The target is a glycerophosphoryl diester phosphodiesterase from Flavobacteriaceae.

Target sequence: MLKKQGLLALVVVSLLSCTQMQEDPIIIGHRGARGHVVENSLPSIKKAIDLGSDAIEIDVFKIADGSIIVFHDDTVDRLTQATGPIEAYTKETLDTLTLEGGVKIPTLEQVLDLIDAKVVLNVELKGAGTAKPVHEILQSYIDNKGWKIEDFIISSFRWDELQAIRELNPKMPIGILTSEDIDGAIAEGEKLSAVAIHPHFKSLNSQNVDLMHERNFKIYPWTVNDTQDIKAMKIFKVDGIITDYPDRVQ

Starting nanobody, numbered sequentially along the chain: QVQLQESGGGLVQPGGSLRLSCAASGFTLSSYSMYWVRQAPEKGLEWVSTITFDGSETYYKDSVKGRFTVSRDNAKNTLYLQMNSLKPEDAAQYYCARYNPEEPGGYYRGQGTQVTVSS

A model of the two together, with the target as the first chain:
């Protein structure tokens, strides 16, 4: 029994969806929105989400008390008023430091709580011995806090750390970071059943983009900030763009 | 085991240029971000520049931005600091440095090279 509601509208067949089978690249906020707000901070991550990022990239270290903290450099010197190796700090001593704007250095859990599974999180492993404790934290959020495994991508230039992740979890999404070694990254990605390759954007050409796609990898170049470079990456049909300026990708 | 040897310092006039070199041994340079730090008389150690392990990113203290350029040649295990438009406030002992995980607050660094800027 069809309910008559006085439908008068012409149903326009949306053939435009067929002509747009290629997808726009996803927007991946590098250390949050580093171009707008101090990197690897809760405000920077919030800003990146507000600017329309589909994913957030952060960097992590294991520090002296076993906490996993969000920070890019192996020393605190560039971004804080103090000096010394980040891995020698504890959460208590890090809380005495501030980033630009009076902002604290966050833990991985604080970032997870802020995002609340609303966007994908790319966690870059920076230090040695991070794979196991990072995996334990992420697994706890999958088990208890409404995250799904596909909400994560773990990346690193340290491919042995990615091997450790794969040994811990056969399903965890992995991204292979490389500066220029595309062929090596493809081989490692096949070995580890990675979902993506994260190359430096200047290493890309039509041939190696086609090869990575033929091997079923997504391509997430970094760090693409200039609007001309963003346009070039769209022309290559990369799958995502890691950028300090999420607002420029749209 | 880690050894760093700085060279290339000297006396220059204001506005002059110097190129510092840092020879590294006892570790694989391409595995580490590297730092230039300096120490002027009666002052503490001051961060000047960072270069990432692959050279993809460089960072500078605001007072030297646009005048100094850090670079690395990983194949030669060598780090460089090109210093242009030198000012009297740049006069210091300059060190290249690597993070030292075994000593809290510590860097591996060499003996340094002196940069003197005088009219």
């Amino acid at each position: 029994m069809l309910k008559k509601q006085g439908l008068l509208a012409l149903v326009v067949v949306s053939l435009l969806s067929c002509t747009q089978m290629q997808e726009d690249p996803i927007i991946i906020g590098h250390r949050g929105a580093r171009g707008h707000v101090v990197e690897n901070s809760l405000p920077s991550i919030k800003k990146a989400i507000d600017l329309g990022s589909d994913a957030i990239e952060i960097d992590v270290f294991k520090i002296a008390d076993g906490s996993i903290i969000v920070f890019h450099d192996d020393t605190v010197d560039r971004l804080t008023q103090a000096t010394g190796p980040i891995e020698a700090y504890t959460k208590e001593t890090l809380d005495t430091l501030t980033l630009e704007g009076g902002v604290k250095i966050p833990t991985l859990e604080q970032v997870l709580d802020l995002i609340d599974a609303k966007v994908v999180l790319n966690v870059e492993l920076k230090g040695a011995g991070t794979a196991k404790p990072v995996h334990e934290i992420l697994q706890s959020y999958i088990d208890n806090k409404g995250w799904k495994i596909e909400d994560f991508i773990i990346s690193s230039f340290r491919w042995d750390e990615l091997q450790a992740i794969r040994e811990l979890n056969p399903k965890m999404p992995i991204g292979i970071l490389t500066s220029e070694d595309i062929d090596g990254a493809i081989a490692e990605g096949e070995k580890l059943s990675a979902v993506a390759i994260h190359p430096h954007f200047k290493s890309l050409n039509s041939q190696n983009v086609d090869l990575m796609h033929e091997r079923n990898f997504k391509i997430y170049p970094w760090t693409v900030n200039d609007t001309q470079d963003i346009k070039a990456m769209k022309i290559f049909k990369v799958d995502g763009i890691i950028t300090d300026y999420p607002d420029r990708v749209q | 085991q880690v050894q760093l040897q700085e060279s290339g310092g000297g006396l220059v006039q204001p506005g002059g240029s110097l190129r510092l070199s840092c020879a590294a041994s006892g570790f694989t340079l391409s595995s580490y971000s590297m730092y230039w730090v300096r120490q002027a008389p009666e002052k503490g150690l001051e961060w000047v520049s960072t270069i990432t392990f692959d050279g993809s990113e460089t960072y500078y203290k605001d007072s030297v931005k646009g005048r100094f350029t850090v670079s690395r040649d990983n194949a030669k295990n060598t780090l460089y600091l090109q210093m242009n438009s030198l000012k009297p406030e740049d006069a210091a002992q300059y060190y290249c440095a690597r993070y030292n995980p075994e000593e809290p607050g510590g860097y591996y660094r060499g003996q340094g090279t002196q940069v003197t800027v005088s009219s």

All structures and binding outcomes here are computed predictions, not measurements.

## Positions 59 and 106

What happens when the binder takes Y to K at position 59 and G to M at position 106? It is a poorer predicted binder, so the start remains the current lead. In CDR2, Y59 hydrogen-bonds to target R31 and R34 and rests against R78. Lysine may be repelled by these arginines, but the variant has no reliable pose, and methionine near target P85 could also contribute.

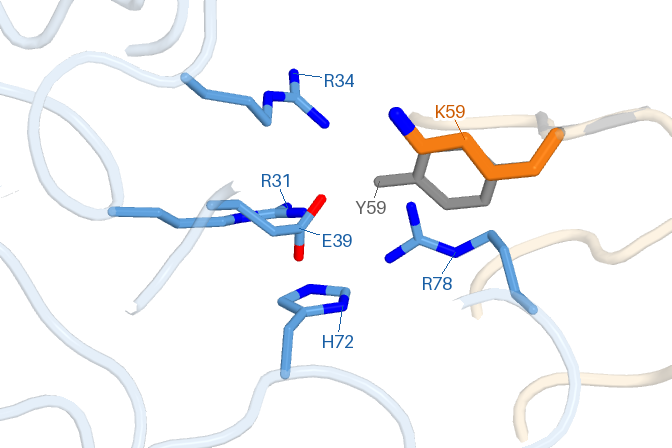
Y to K at position 59, laid onto the earlier pose near target R31, R34 and R78 (old side chain gray, new orange, target blue). Here and below, any dashes link polar atoms that lie close in one sampled model; the text follows the consensus of the predictions, so the two can differ.

## Positions 35 and 54

How do Y to H at position 35 and D to Y at position 54 fare? They come out ahead in the prediction, and both carry forward. The smaller H35 keeps the hydrogen bond to target D74 but leaves T75. Binder Y54 trades target S179 for a hydrogen bond to H72 and aromatic packing against F157 and W222. Either replacement could explain the gain.

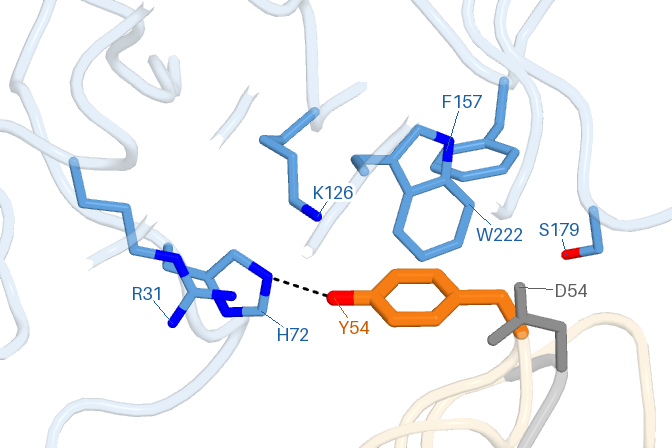
D to Y at position 54, with target H72, F157, S179 and W222.

## Positions 53 and 54

What follows from F to S at position 53 and Y to T at position 54? The predicted effect is strongly negative. In the current lead, both rings lie against target F157, and Y54 also reaches target W222 and H72. Short polar side chains probably cannot cover this aromatic patch, though their placement is uncertain.

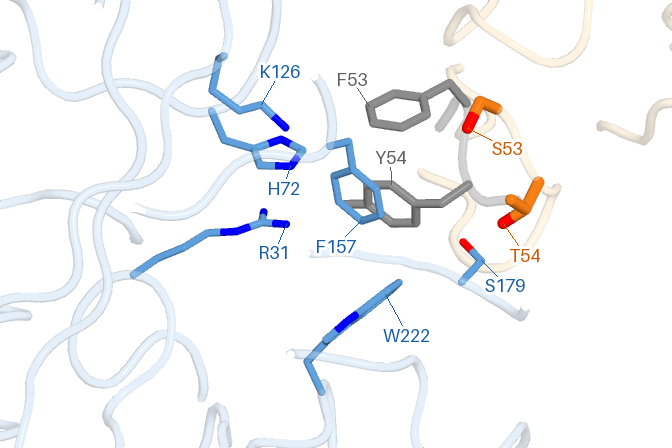
F to S at position 53 and Y to T at position 54, overlaid on the earlier pose near target F157 and W222.

## Positions 54 and 105

What about Y to D at position 54 with G to T at position 105? This variant is a better predicted binder and becomes the current lead. D54 regains its hydrogen bond to target S179, while T105 only grazes target G84 and P85. Elsewhere, binder S56 gains contact with target W222, binder E57 a salt bridge to target R34, and binder Y99 contact with target T75. The benefit may therefore lie in how the wider interface settles.

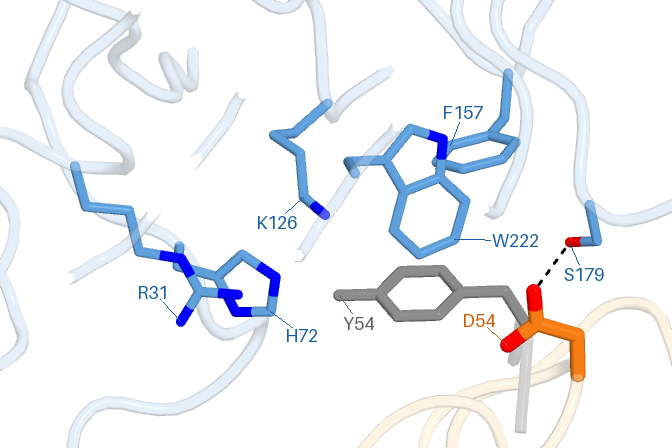
Y to D at position 54, with target H72, F157, S179 and W222.

## Positions 54 and 99

Where do D to S at position 54 and Y to A at position 99 leave the binder? It comes out far behind in the prediction, without a dependable pose. The replacements alter the partner of target S179 and remove a CDR3 ring that touches target D74, T75 and P85 and hydrogen-bonds to E87. This variant alone cannot separate their effects.

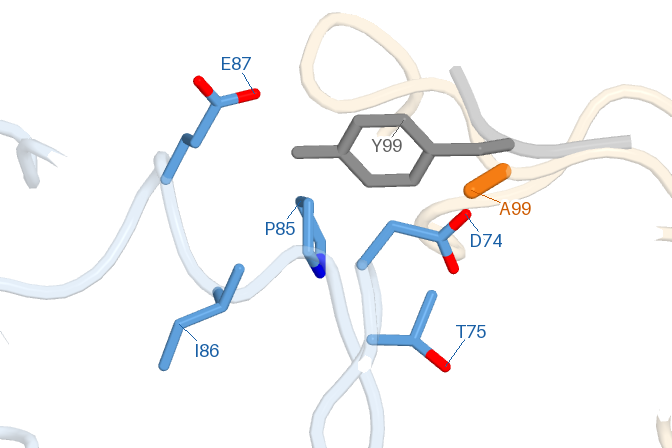
Y to A at position 99, laid onto the earlier pose near target D74, T75, P85 and E87.

## Positions 35 and 53

How does the binder respond to H to Y at position 35 and F to M at position 53? It becomes a much poorer predicted binder, with no trustworthy pose. Tyrosine at 35 hydrogen-bonds to target D74 in the starting design, so it can fit. Flexible methionine may be a poor substitute for a flat ring against target F157, although neither replacement is tested alone.

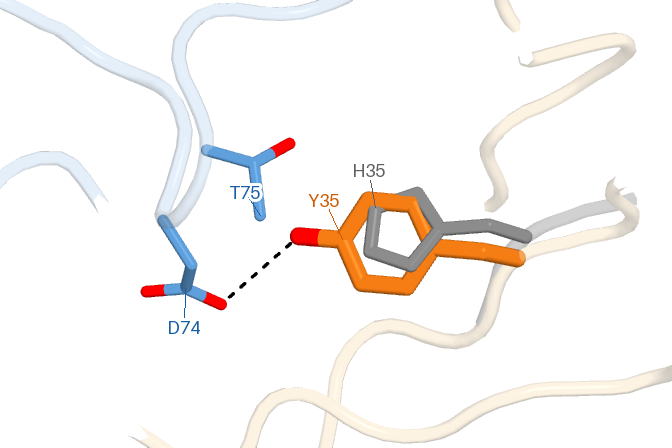
H to Y at position 35, beside target D74 and T75.

## Positions 105 and 106

What do T to G at position 105 and G to P at position 106 do? Their predicted effect is sharply negative. Both original residues merely brush the target around G84 and P85, so contacts do not explain the drop. Proline may forbid a CDR3 backbone shape that glycine allows.

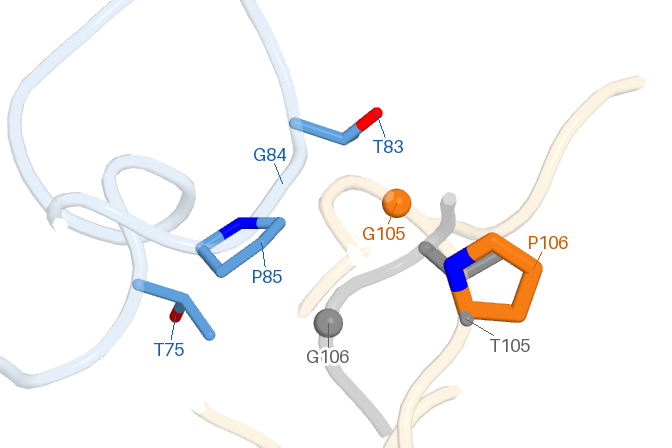
T to G at position 105 and G to P at position 106, overlaid on the earlier pose near target G84 and P85.

## Positions 54 and 59

How do D to R at position 54 and Y to M at position 59 compare with the current lead? They fall far behind in the prediction, and the binder cannot be reliably placed. Methionine lacks the hydroxyl suited to hydrogen-bonding with target R31, while arginine brings bulk and a reversed charge beside target S179. Either could be costly.

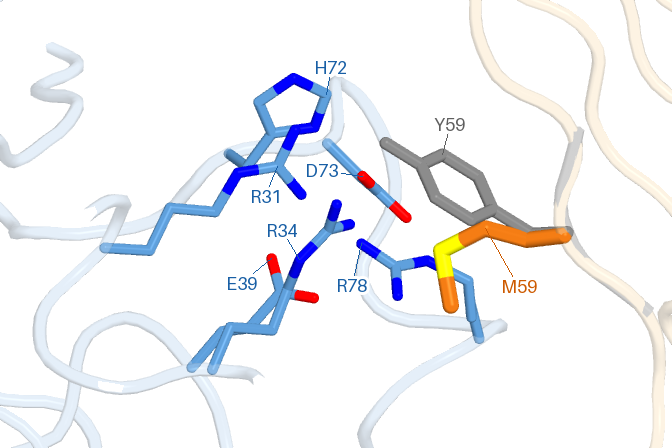
Y to M at position 59, laid onto the earlier pose near target R31, H72 and R78.

## Positions 35 and 56

What if H to Y at position 35 accompanies S to G at position 56? The result is a far poorer predicted binder with an uncertain pose. Glycine removes the side chain resting on target W222 and may loosen CDR2. Both variants restoring Y35 fare badly, hinting that histidine better suits target D74 here, but each carries another replacement.

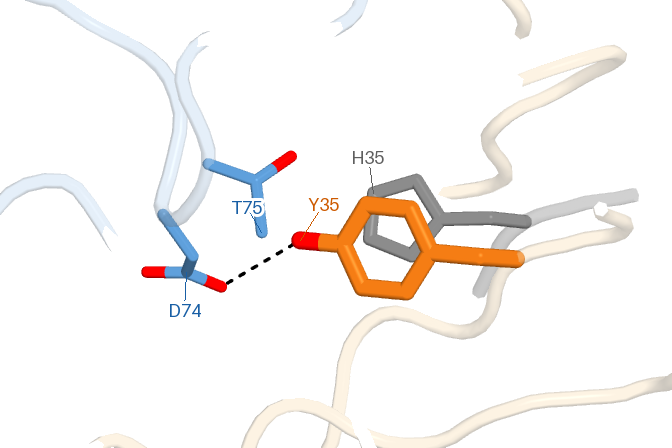
H to Y at position 35, with target D74 and T75.

## Positions 104 and 107

What comes of P to V at position 104 and Y to H at position 107? The prediction is about level, and the current lead stays. V104 reaches target A88, while H107 keeps the hydrogen bond to target D77 but lets go of T75. Binder E57 loses its salt bridge to target R34, and binder Y99 its packing against target T75 and E87. Gains and losses may cancel.

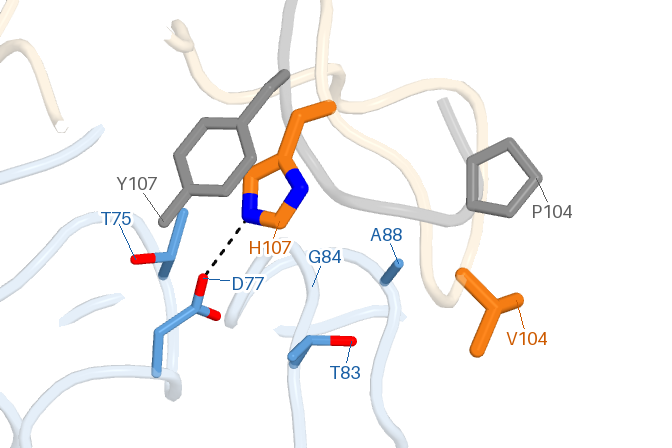
P to V at position 104 and Y to H at position 107, with target T75, D77 and A88.

## Positions 53 and 106

How does a variant with F to L at position 53 and G to K at position 106 perform? It comes out far behind in the prediction and has no convincing pose. Leucine is hydrophobic but offers target F157 no aromatic face, and lysine may crowd CDR3 near target T75, G84 and P85.

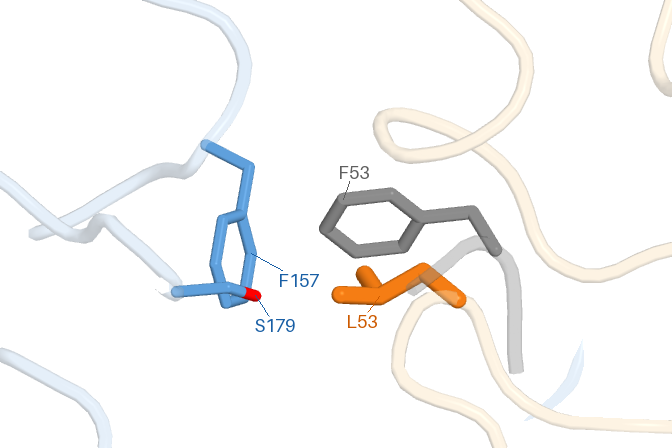
F to L at position 53, beside target F157 and S179.

## Positions 99 and 107

What is the effect of Y to A at position 99 with Y to H at position 107? The predicted effect is positive, making this the current lead. A99 touches only target D74, and H107 hydrogen-bonds to target D77 while leaning on T83. Binder H35 gains contact with target T75, although binder E57 loses its salt bridge to target R34. Neither replacement brings a gain in its earlier pairing, so shrinking both tyrosines together may let CDR3 sit more comfortably.

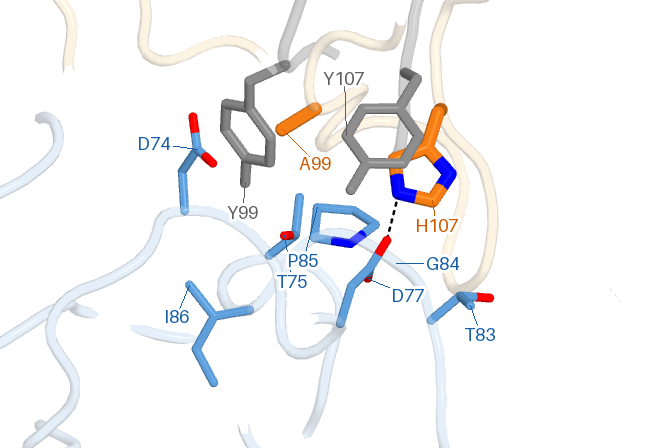
Y to A at position 99 and Y to H at position 107, with target D74, D77 and T83.

## Positions 54 and 57

What happens with D to F at position 54 and E to Q at position 57? The variant is a much poorer predicted binder, and its pose is unresolved. Binder E57 forms a salt bridge with target R31 and a hydrogen bond with T223. Neutral glutamine cannot keep that charge pairing, and phenylalanine's side chain cannot hydrogen-bond to target S179, so both may matter.

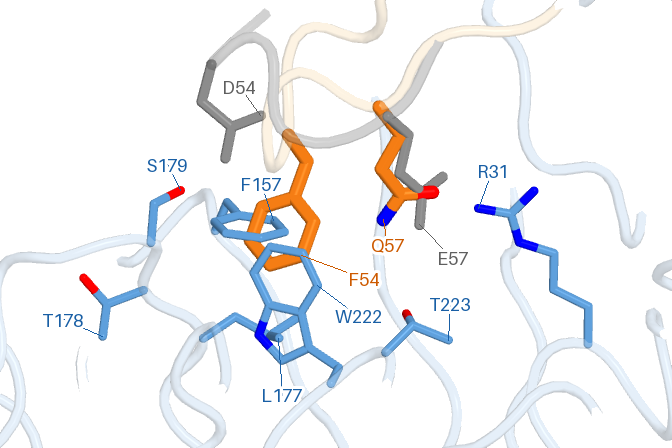
D to F at position 54 and E to Q at position 57, overlaid on the earlier pose near target R31, S179 and T223.

## Positions 35 and 59

How do H to R at position 35 and Y to W at position 59 turn out? The predicted effect is heavily negative, with no credible pose. Arginine could complement target D74 but may be too long. Tryptophan is bulkier than tyrosine and lacks its hydroxyl, which may spoil the fit against target R31 and R78.

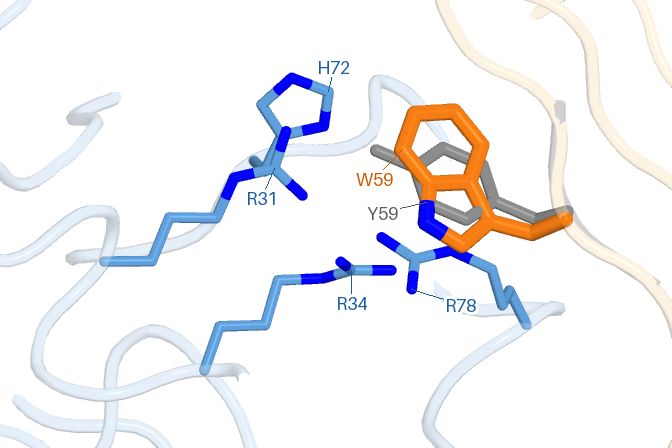
Y to W at position 59, laid onto the earlier pose near target R31 and R78.

## What the target wants

The best design is a far better predicted binder than the start. It carries Y to H at position 35, Y to A at position 99, G to T at position 105 and Y to H at position 107.

Final sequence: QVQLQESGGGLVQPGGSLRLSCAASGFTLSSYSMHWVRQAPEKGLEWVSTITFDGSETYYKDSVKGRFTVSRDNAKNTLYLQMNSLKPEDAAQYYCARANPEEPTGHYRGQGTQVTVSS

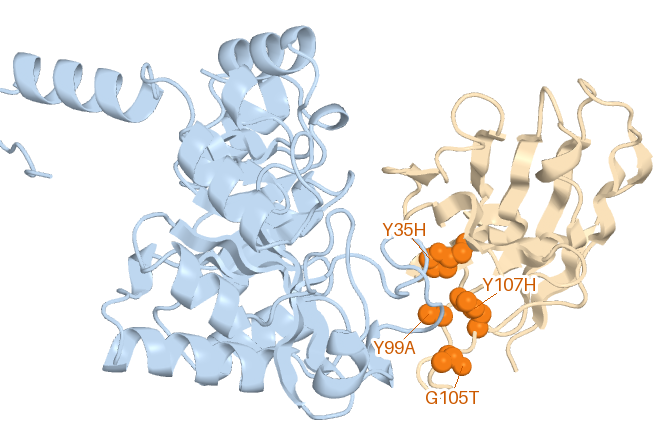
The final complex, with the target pale blue, the binder pale orange and side chains that differ from the start as orange spheres.

The predictions favor preserving the binder's CDR2: aromatic F53 against target F157, small S56 against target W222, and acidic E57 and hydroxyl-bearing Y59 at target R31. Binder D54 supplies a hydrogen bond to target S179, though tyrosine is also accommodated there through different contacts.

Along the target's D74 to T83 stretch, they favor compact residues: binder H35 and H107 hydrogen-bonding to target D74 and D77, binder A99 beside target D74, and binder T105 reaching target T83 through a backbone hydrogen bond. The binder's framework W47, never varied, covers target D77 and R78.

Because replacements come in pairs, individual preferences remain inferences. Still, the predictions argue against removing the binder's ring at 53 or charge at 57, replacing Y59 or G106, or putting something larger than histidine at 35.